# Editing a minibinder against tubulin-folding cofactor B

A phenylalanine in a short helix near the target's N-terminus is flanked by lysines and met by several aromatic side chains of the starting binder. The target is tubulin-folding cofactor B from rosids, possibly a single domain of it, and the binder is a 76-residue helical protein.

Target sequence: MYNGTFRKFKEKLASQNPSILESKISDHYMEDLCANIKVGDRCEVEPGEKRGVVKFVGRAQSLAPGFWVGVQYDEPLGKHDGMVKGTRYFDCPPLHGAMVRPDKVKVCIE

Starting binder: LLAMIMENFWDAVQDGDMDEASINFYMIYRKYLKGRKVSKEIEKVFDQLDEMLEKGVKKNKKKFRRLLKKLKKLLN

Modelled complex:
């Protein structure tokens, strides 16, 4: 077995908790944070408290493992129209859509 | 798979989302490099990318993109 490469990167990983990084590449990453986020909810998204509406909650295989929230912003503060890298997650006006991790989303009463 | 991870990595770096960038960088290591015999060139490019992530990419985004494309080519 050959394991003499990436010494600097490996030393950095060893100084951290390696199980944290493994949890972030799990298909369940941030699943628990989605329990109170539903399509149709008004929300604010960090950074900048960008106001919008939740349009998608689920896994997004064209991005990274785990859970994502799709938001349509009230202003053109986003990146797309609901399509990301060939996959349609929702529909919204151009530049109003974003896919963000659930921990960036605060559901609002309004 | 590799092409998608590389695109998502670059997008995260451009957005300044270093948490997401580190997830994608770890996936490259974990899925393509860990426990495998790799060329010195692959190791050098990966280590250069790692150093740039730690020191900040803002001043050198063009170099970062070039190194990322080089790594993608080396891994096929």
């Amino acid at each position: 077995m050959y394991n003499g490469t990436f010494r600097k990167f490996k030393e950095k990983l060893a100084s951290q908790n390696p199980s944290i990084l493994e949890s972030k590449i799990s298909d369940h990453y941030m699943e628990d944070l989605c329990a109170n986020i539903k399509v149709g909810d008004r929300c604010e998204v960090e950074p900048g408290e960008k106001r919008g509406v939740v349009k998608f909650v689920g896994r997004a295989q064209s991005l990274a493992p785990g859970f994502w929230v799709g938001v349509q912003y009230d202003e053109p503060l986003g990146k797309h129209d609901g399509m990301v890298k060939g996959t349609r997650y929702f529909d919204c006006p151009p530049l109003h859509g974003a896919m963000v991790r659930p921990d960036k989303v605060k559901v609002c009463i309004e | 798979l590799l092409a998608m991870i590389m695109e998502n990595f670059w997008d995260a770096v451009q957005d300044g989302d270093m948490d997401e960038a580190s997830i994608n960088f770890y996936m490259i290591y974990r899925k393509y490099l860990k426990g495998r015999k790799v060329s010195k060139e692959i190791e050098k490019v990966f280590d250069q990318l790692d150093e740039m992530l730690e020191k900040g990419v803002k001043k050198n985004k063009k170099k970062f993109r070039r190194l990322l494309k080089k790594l993608k080519k080396l891994l096929n």

All structures and outcomes here come from computation, and no affinity has been measured. Edits always refer to the binder, and each variant is compared with the baseline, the best design so far.

## D11Y/E54D

Is binding lower or higher after D11Y/E54D?

Prediction: Much lower. In the baseline, D11 in helix 1 forms a salt bridge with target K85, and E54 in helix 3 with target K12. Tyrosine removes one charge and aspartate shortens the other's reach. The variant cannot be placed reliably, and neither edit can be blamed alone.

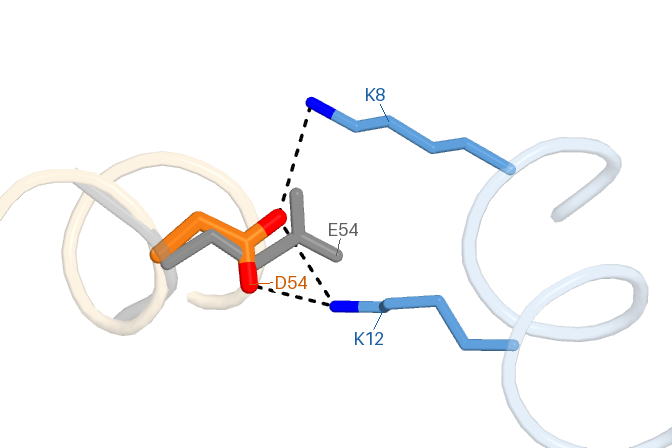
E54D beside target K8 and K12, with the old side chain gray, the new one orange and target residues blue. In every panel, a dashed line is a polar contact in that particular model; the description keeps to bonds found in a majority of the models.

## S22E/D50E

Is S22E/D50E likely to make the binder stickier toward the target?

Prediction: Yes, likely stickier. S22 in helix 2 has no lasting contact, whereas glutamate forms salt bridges with target K12 and K24. In helix 3, E50 stays against target F9, giving up aspartate's bridge to K12 and touching K8. Added negative charge plausibly suits this lysine-rich surface, though the edits' shares are unknown. Both enter the baseline.

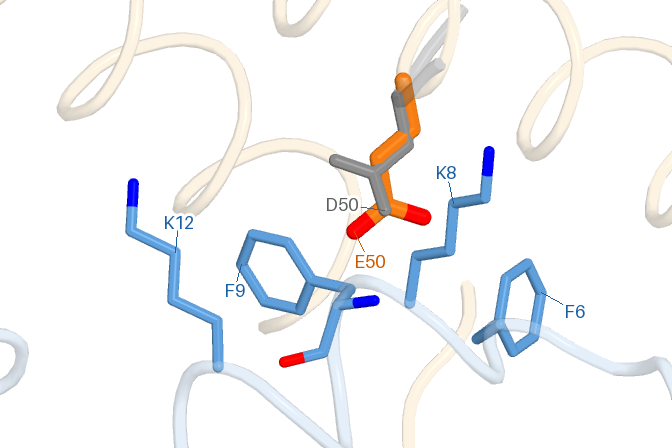
D50E with target F6, K8, F9 and K12.

## M4S/N8M

Can M4S/N8M be regarded as beneficial for engaging the target?

Prediction: No, it is highly detrimental. Both positions lie in helix 1. M4 rests on target S62, which serine hardly reaches. N8 hydrogen-bonds to target K85 and the backbone of S62, while methionine offers only nonpolar contact with L63 and A64. Losing those polar links may contribute.

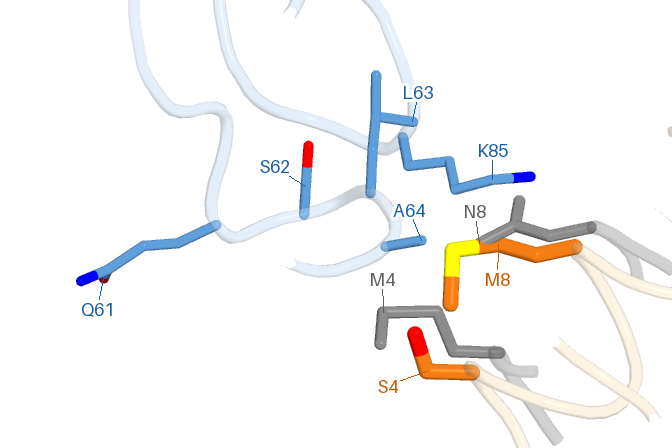
N8M and M4S with target Q61, S62, L63, A64 and K85.

## N24Y

Is this binder improved by N24Y?

Prediction: It appears so. N24 in helix 2 makes no consistent contact. Tyrosine lies against target A64 and hydrogen-bonds to its backbone, suggesting that a longer side chain with a polar tip suits this loop. Y24 joins the baseline.

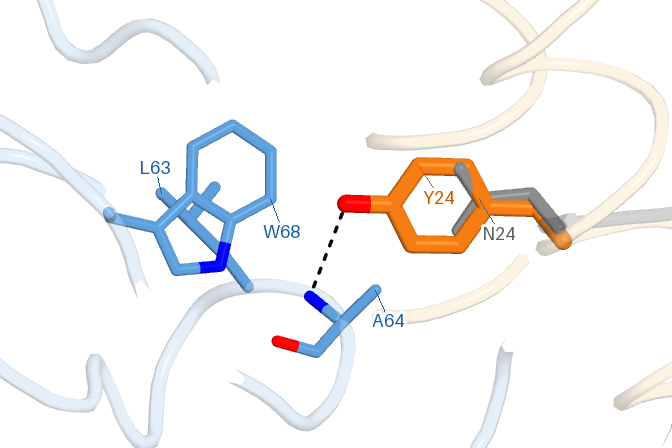
N24Y with target L63, A64 and W68.

## N8L

Does N8L leave binding intact?

Prediction: No, it severely impairs binding. No dependable bound arrangement emerges. Leucine is close to asparagine in size but cannot make its hydrogen bonds from helix 1 to target S62 and K85. This single edit points to a need for the amide.

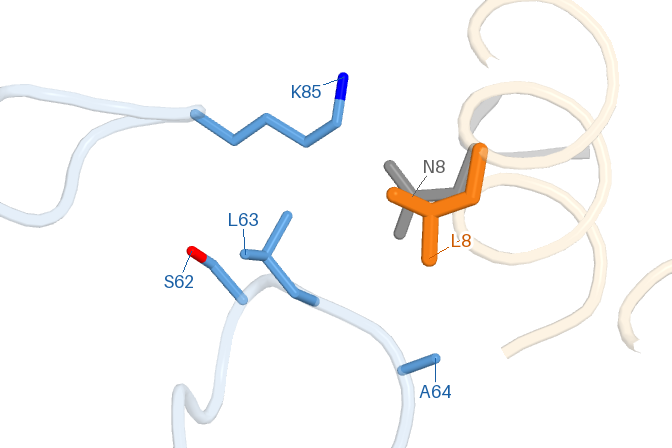
N8L with target S62, L63, A64 and K85.

## E20S/D47Y

Does binding fall or rise with E20S/D47Y?

Prediction: It falls sharply. E20 in helix 2 lies on target W68 and pairs with R101; serine loses the salt bridge and only grazes the ring. In helix 3, Y47 trades aspartate's bridge to target K10 for contact with F6, K8 and F9, including backbone hydrogen bonds. These additions apparently fail to offset the lost charge pairs.

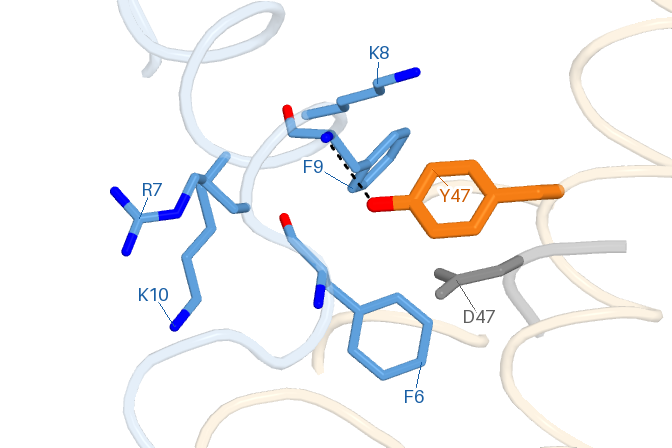
D47Y with target F6, R7, K8, F9 and K10.

## Y26L/E50Y

Is Y26L/E50Y likely to make the binder stickier?

Prediction: No, likely far less sticky. Y26 in helix 2 spans target F9, L13, L21, E22 and I25 and hydrogen-bonds to that glutamate. Leucine retains only F9 and I25. In helix 3, Y50 touches target K8, F9 and K12 but drops glutamate's hydrogen bond to the K10 backbone. Reduced coverage at position 26 is a plausible cause, though not an isolated one.

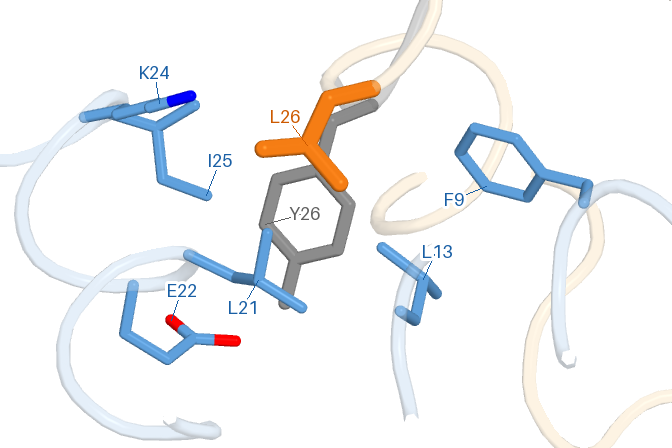
Y26L with target F9, L13, L21, E22, K24 and I25.

## E7W/R30V

Can E7W/R30V be considered beneficial for target engagement?

Prediction: No, it is strongly detrimental. In helix 1, tryptophan touches target K85 as E7 does, but without a complementary charge. In helix 2, R30 forms a salt bridge with target E22, which the short, neutral valine scarcely reaches. Either loss of charge could matter.

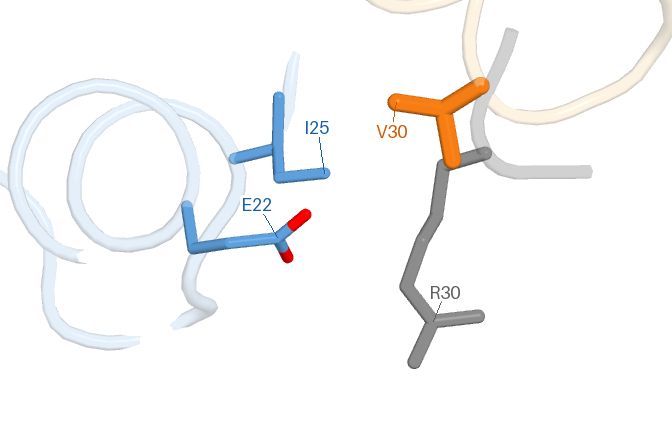
R30V with target E22 and I25.

## G16H/E20L

Does G16H/E20L improve this binder?

Prediction: It appears not; binding worsens. Loop position 16 has no persistent contact as glycine or histidine. In helix 2, L20 preserves the contact with target W68 but cannot pair with R101. As with E20S, the missing salt bridge is a suspect, although replacing a loop glycine may also strain the binder.

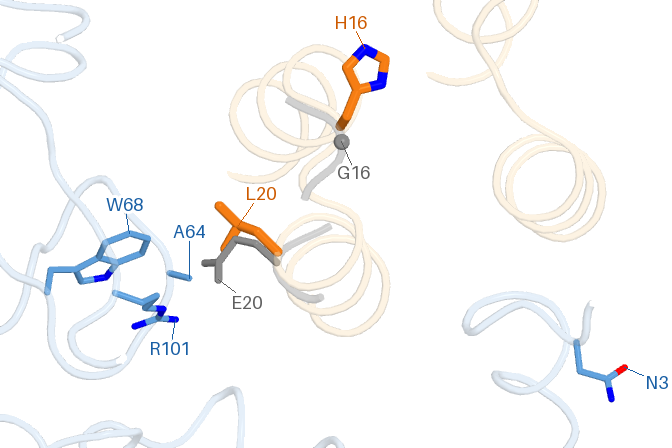
E20L and G16H with target N3, A64, W68 and R101.

## F25M

Is binding left intact by F25M?

Prediction: No, it is badly impaired. Both side chains reach target F9 from helix 2, so the contacts do not readily explain the drop. A flat, rigid ring may fit against F9, or support the binder's core, better than flexible methionine.

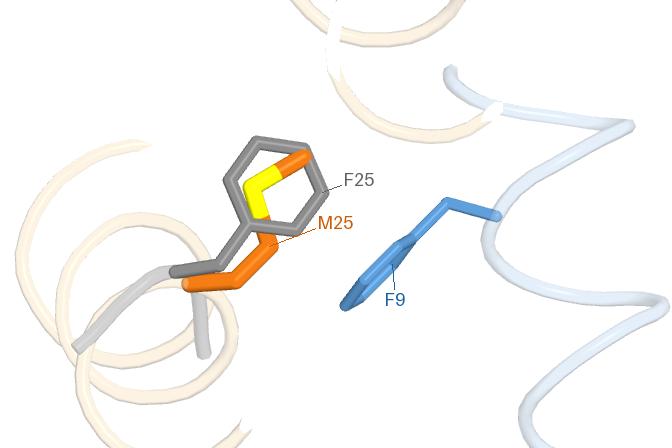
F25M with target F9.

## N8D/Y24T

Is binding lower or higher following N8D/Y24T?

Prediction: Far lower. The model finds no convincing placement. Aspartate in helix 1 lacks the hydrogen donor that N8 can offer the backbone of target S62, and threonine in helix 2 is probably too short to replace Y24 against target A64. Either could be responsible.

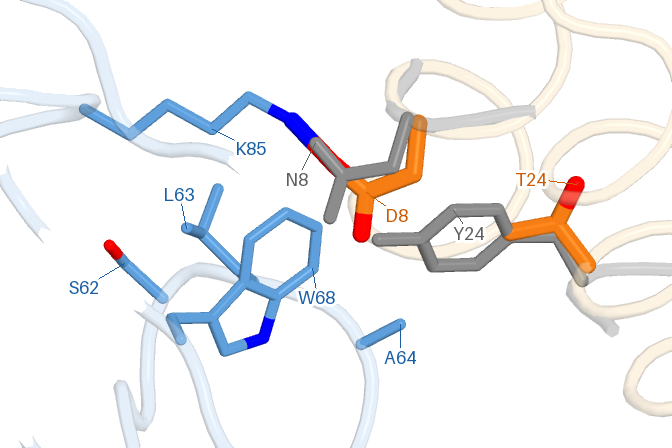
N8D and Y24T with target S62, L63, A64, W68 and K85.

## E7Q/E50Q

Is the binder likely to be stickier with E7Q/E50Q?

Prediction: No, likely much less sticky. Q7 in helix 1 still touches target K85. Q50 in helix 3 still touches target F9, but loses the hydrogen bond to the K10 backbone. Shape changes little, so removing negative charge near lysines may be the cost.

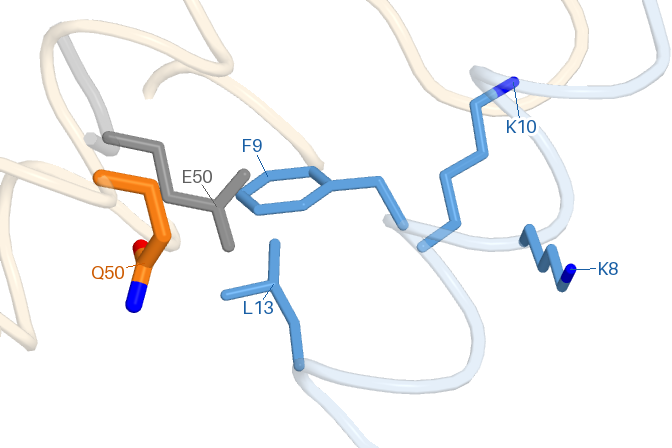
E50Q with target K8, F9, K10 and L13.

## G16S/E50T

Can G16S/E50T be regarded as helping the binder engage its target?

Prediction: No, it is detrimental. Serine, like glycine, stays clear of the target at loop position 16. T50 in helix 3 meets target K8, F9 and K12 without glutamate's charge or its hydrogen bond to K10. This fits a preference for an acid here, though the loop edit may contribute.

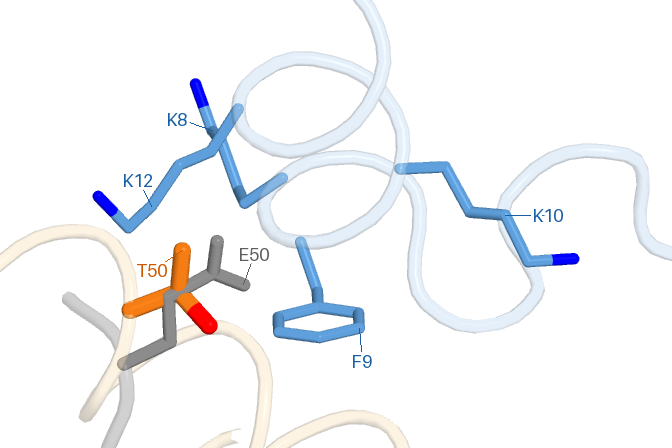
E50T with target K8, F9, K10 and K12.

## Y24W

Is this binder improved by Y24W?

Prediction: It appears not; binding worsens greatly. The complex no longer has a trustworthy geometry. Tryptophan is wider than tyrosine and lacks its hydroxyl, so it may neither fit between helix 2 and target A64 nor reproduce the backbone hydrogen bond.

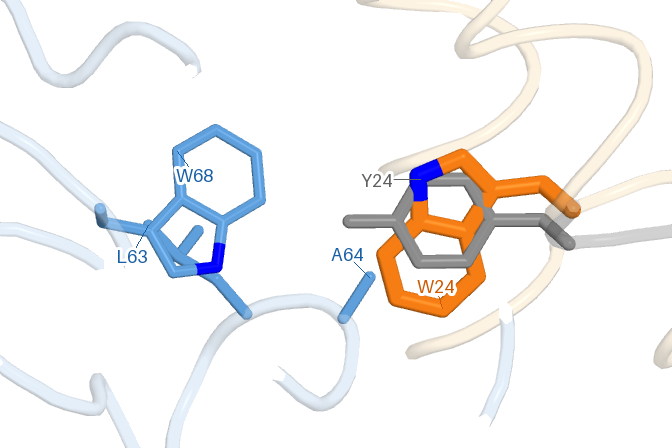
Y24W with target L63, A64 and W68.

## N8S/D47Q

Does N8S/D47Q leave binding intact?

Prediction: No, it impairs binding substantially. Serine in helix 1 is polar but only brushes target S62 and K85, to which N8 hydrogen-bonds. In helix 3, Q47 touches target T5 in place of aspartate's salt bridge with K10. Both lost reach and lost charge are plausible causes.

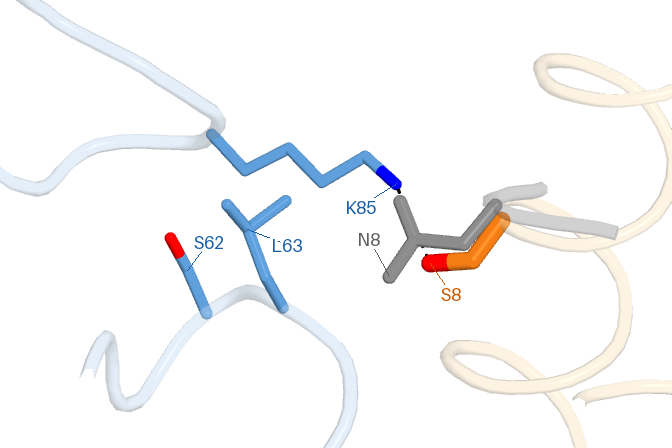
N8S with target S62, L63 and K85.

## D15Y/I23M

Is binding weaker or stronger after D15Y/I23M?

Prediction: Much weaker. D15 in helix 1 pairs with target K79, and I23 in helix 2 nestles against target K24 and Y29. The edits remove a charge and replace a branched side chain with a flexible one. The variant's position is too uncertain to show which matters more.

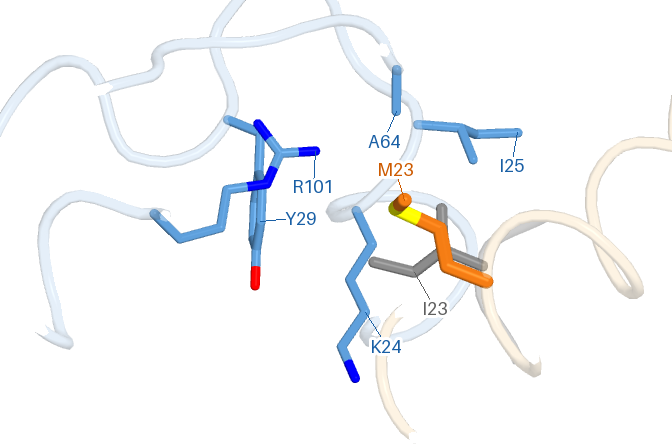
I23M with target K24, I25, Y29, A64 and R101.

## M4L/E43W

Is M4L/E43W likely to make the binder stickier toward the target?

Prediction: Yes, likely stickier. In helix 1, leucine keeps methionine's contact with target S62 and also reaches K85. Position 43 in helix 3 has no stable contact before or after. Closer packing by L4 is a possible reason, but an indirect effect of W43 cannot be excluded. Both edits enter the baseline.

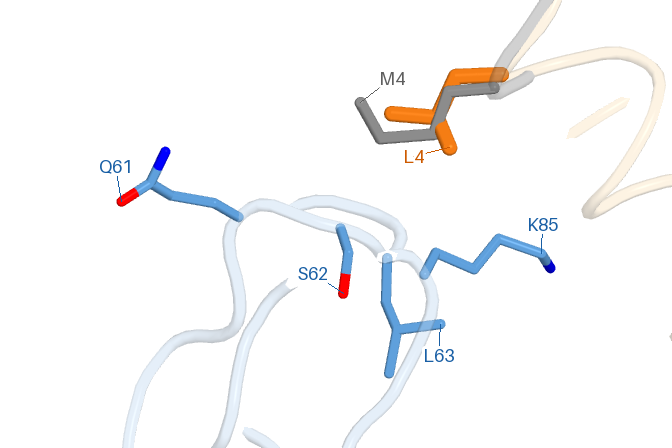
M4L with target Q61, S62, L63 and K85.

## A21K

Can A21K be regarded as beneficial for engaging the target?

Prediction: No, it is very detrimental. A21 in helix 2 sits against target F6, whereas lysine holds no contact, and binder Y26 also loses touch with target F9. A long, positive side chain probably fits poorly beside an aromatic ring in this lysine-rich segment.

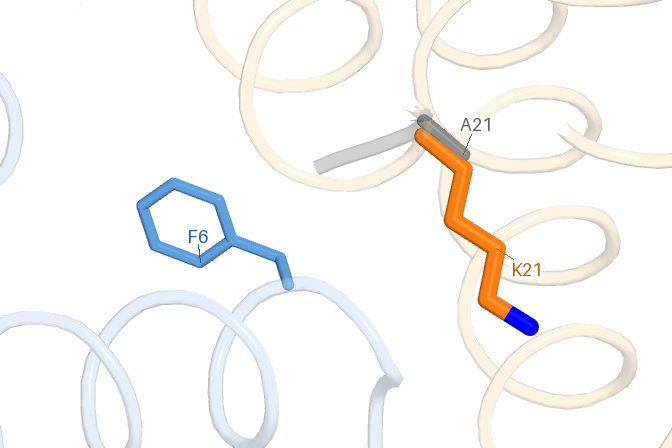
A21K with target F6.

## The resulting design

The best design carries M4L/S22E/N24Y/E43W/D50E. It is predicted to bind far better than the start, with a confidently modelled interface.

Final binder: LLALIMENFWDAVQDGDMDEAEIYFYMIYRKYLKGRKVSKEIWKVFDQLEEMLEKGVKKNKKKFRRLLKKLKKLLN

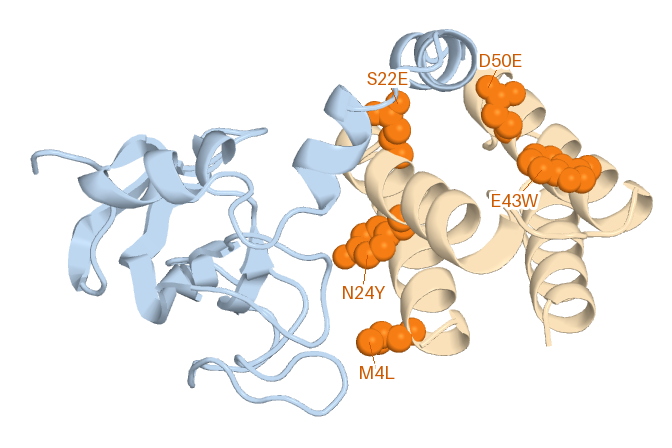
The whole final complex, with the target pale blue, the binder pale orange and side chains that differ from the start as orange spheres.

## What this target wants from a binder

The predictions favor a nonpolar center on helix 2: a small A21 against target F6, an aromatic F25 against F6 and F9, and Y26 across F9, L13, L21 and I25. Binder I23, M27 and F46 extend this surface. Along the target's S62–A64 loop, they favor asparagine at binder position 8 and tyrosine at 24, both hydrogen-bonding to backbone, with leucine at 4 alongside.

Around this center, the predictions favor complementary charge: binder D11 for target K85, D15 for K79, E20 for R101, E22 for K12 and K24, and R30 for the target's E22. Acids at binder positions 7, 47 and 50 also appear useful. These preferences are less certain because they rest on paired edits.

The models argue against neutralizing those charges, replacing N8, shrinking Y26, or putting lysine at 21, methionine at 25 or tryptophan at 24. Across the target's loops and helices, they reward side chains whose shape and polarity match the spot, and added bulk alone is no guarantee of tighter predicted binding.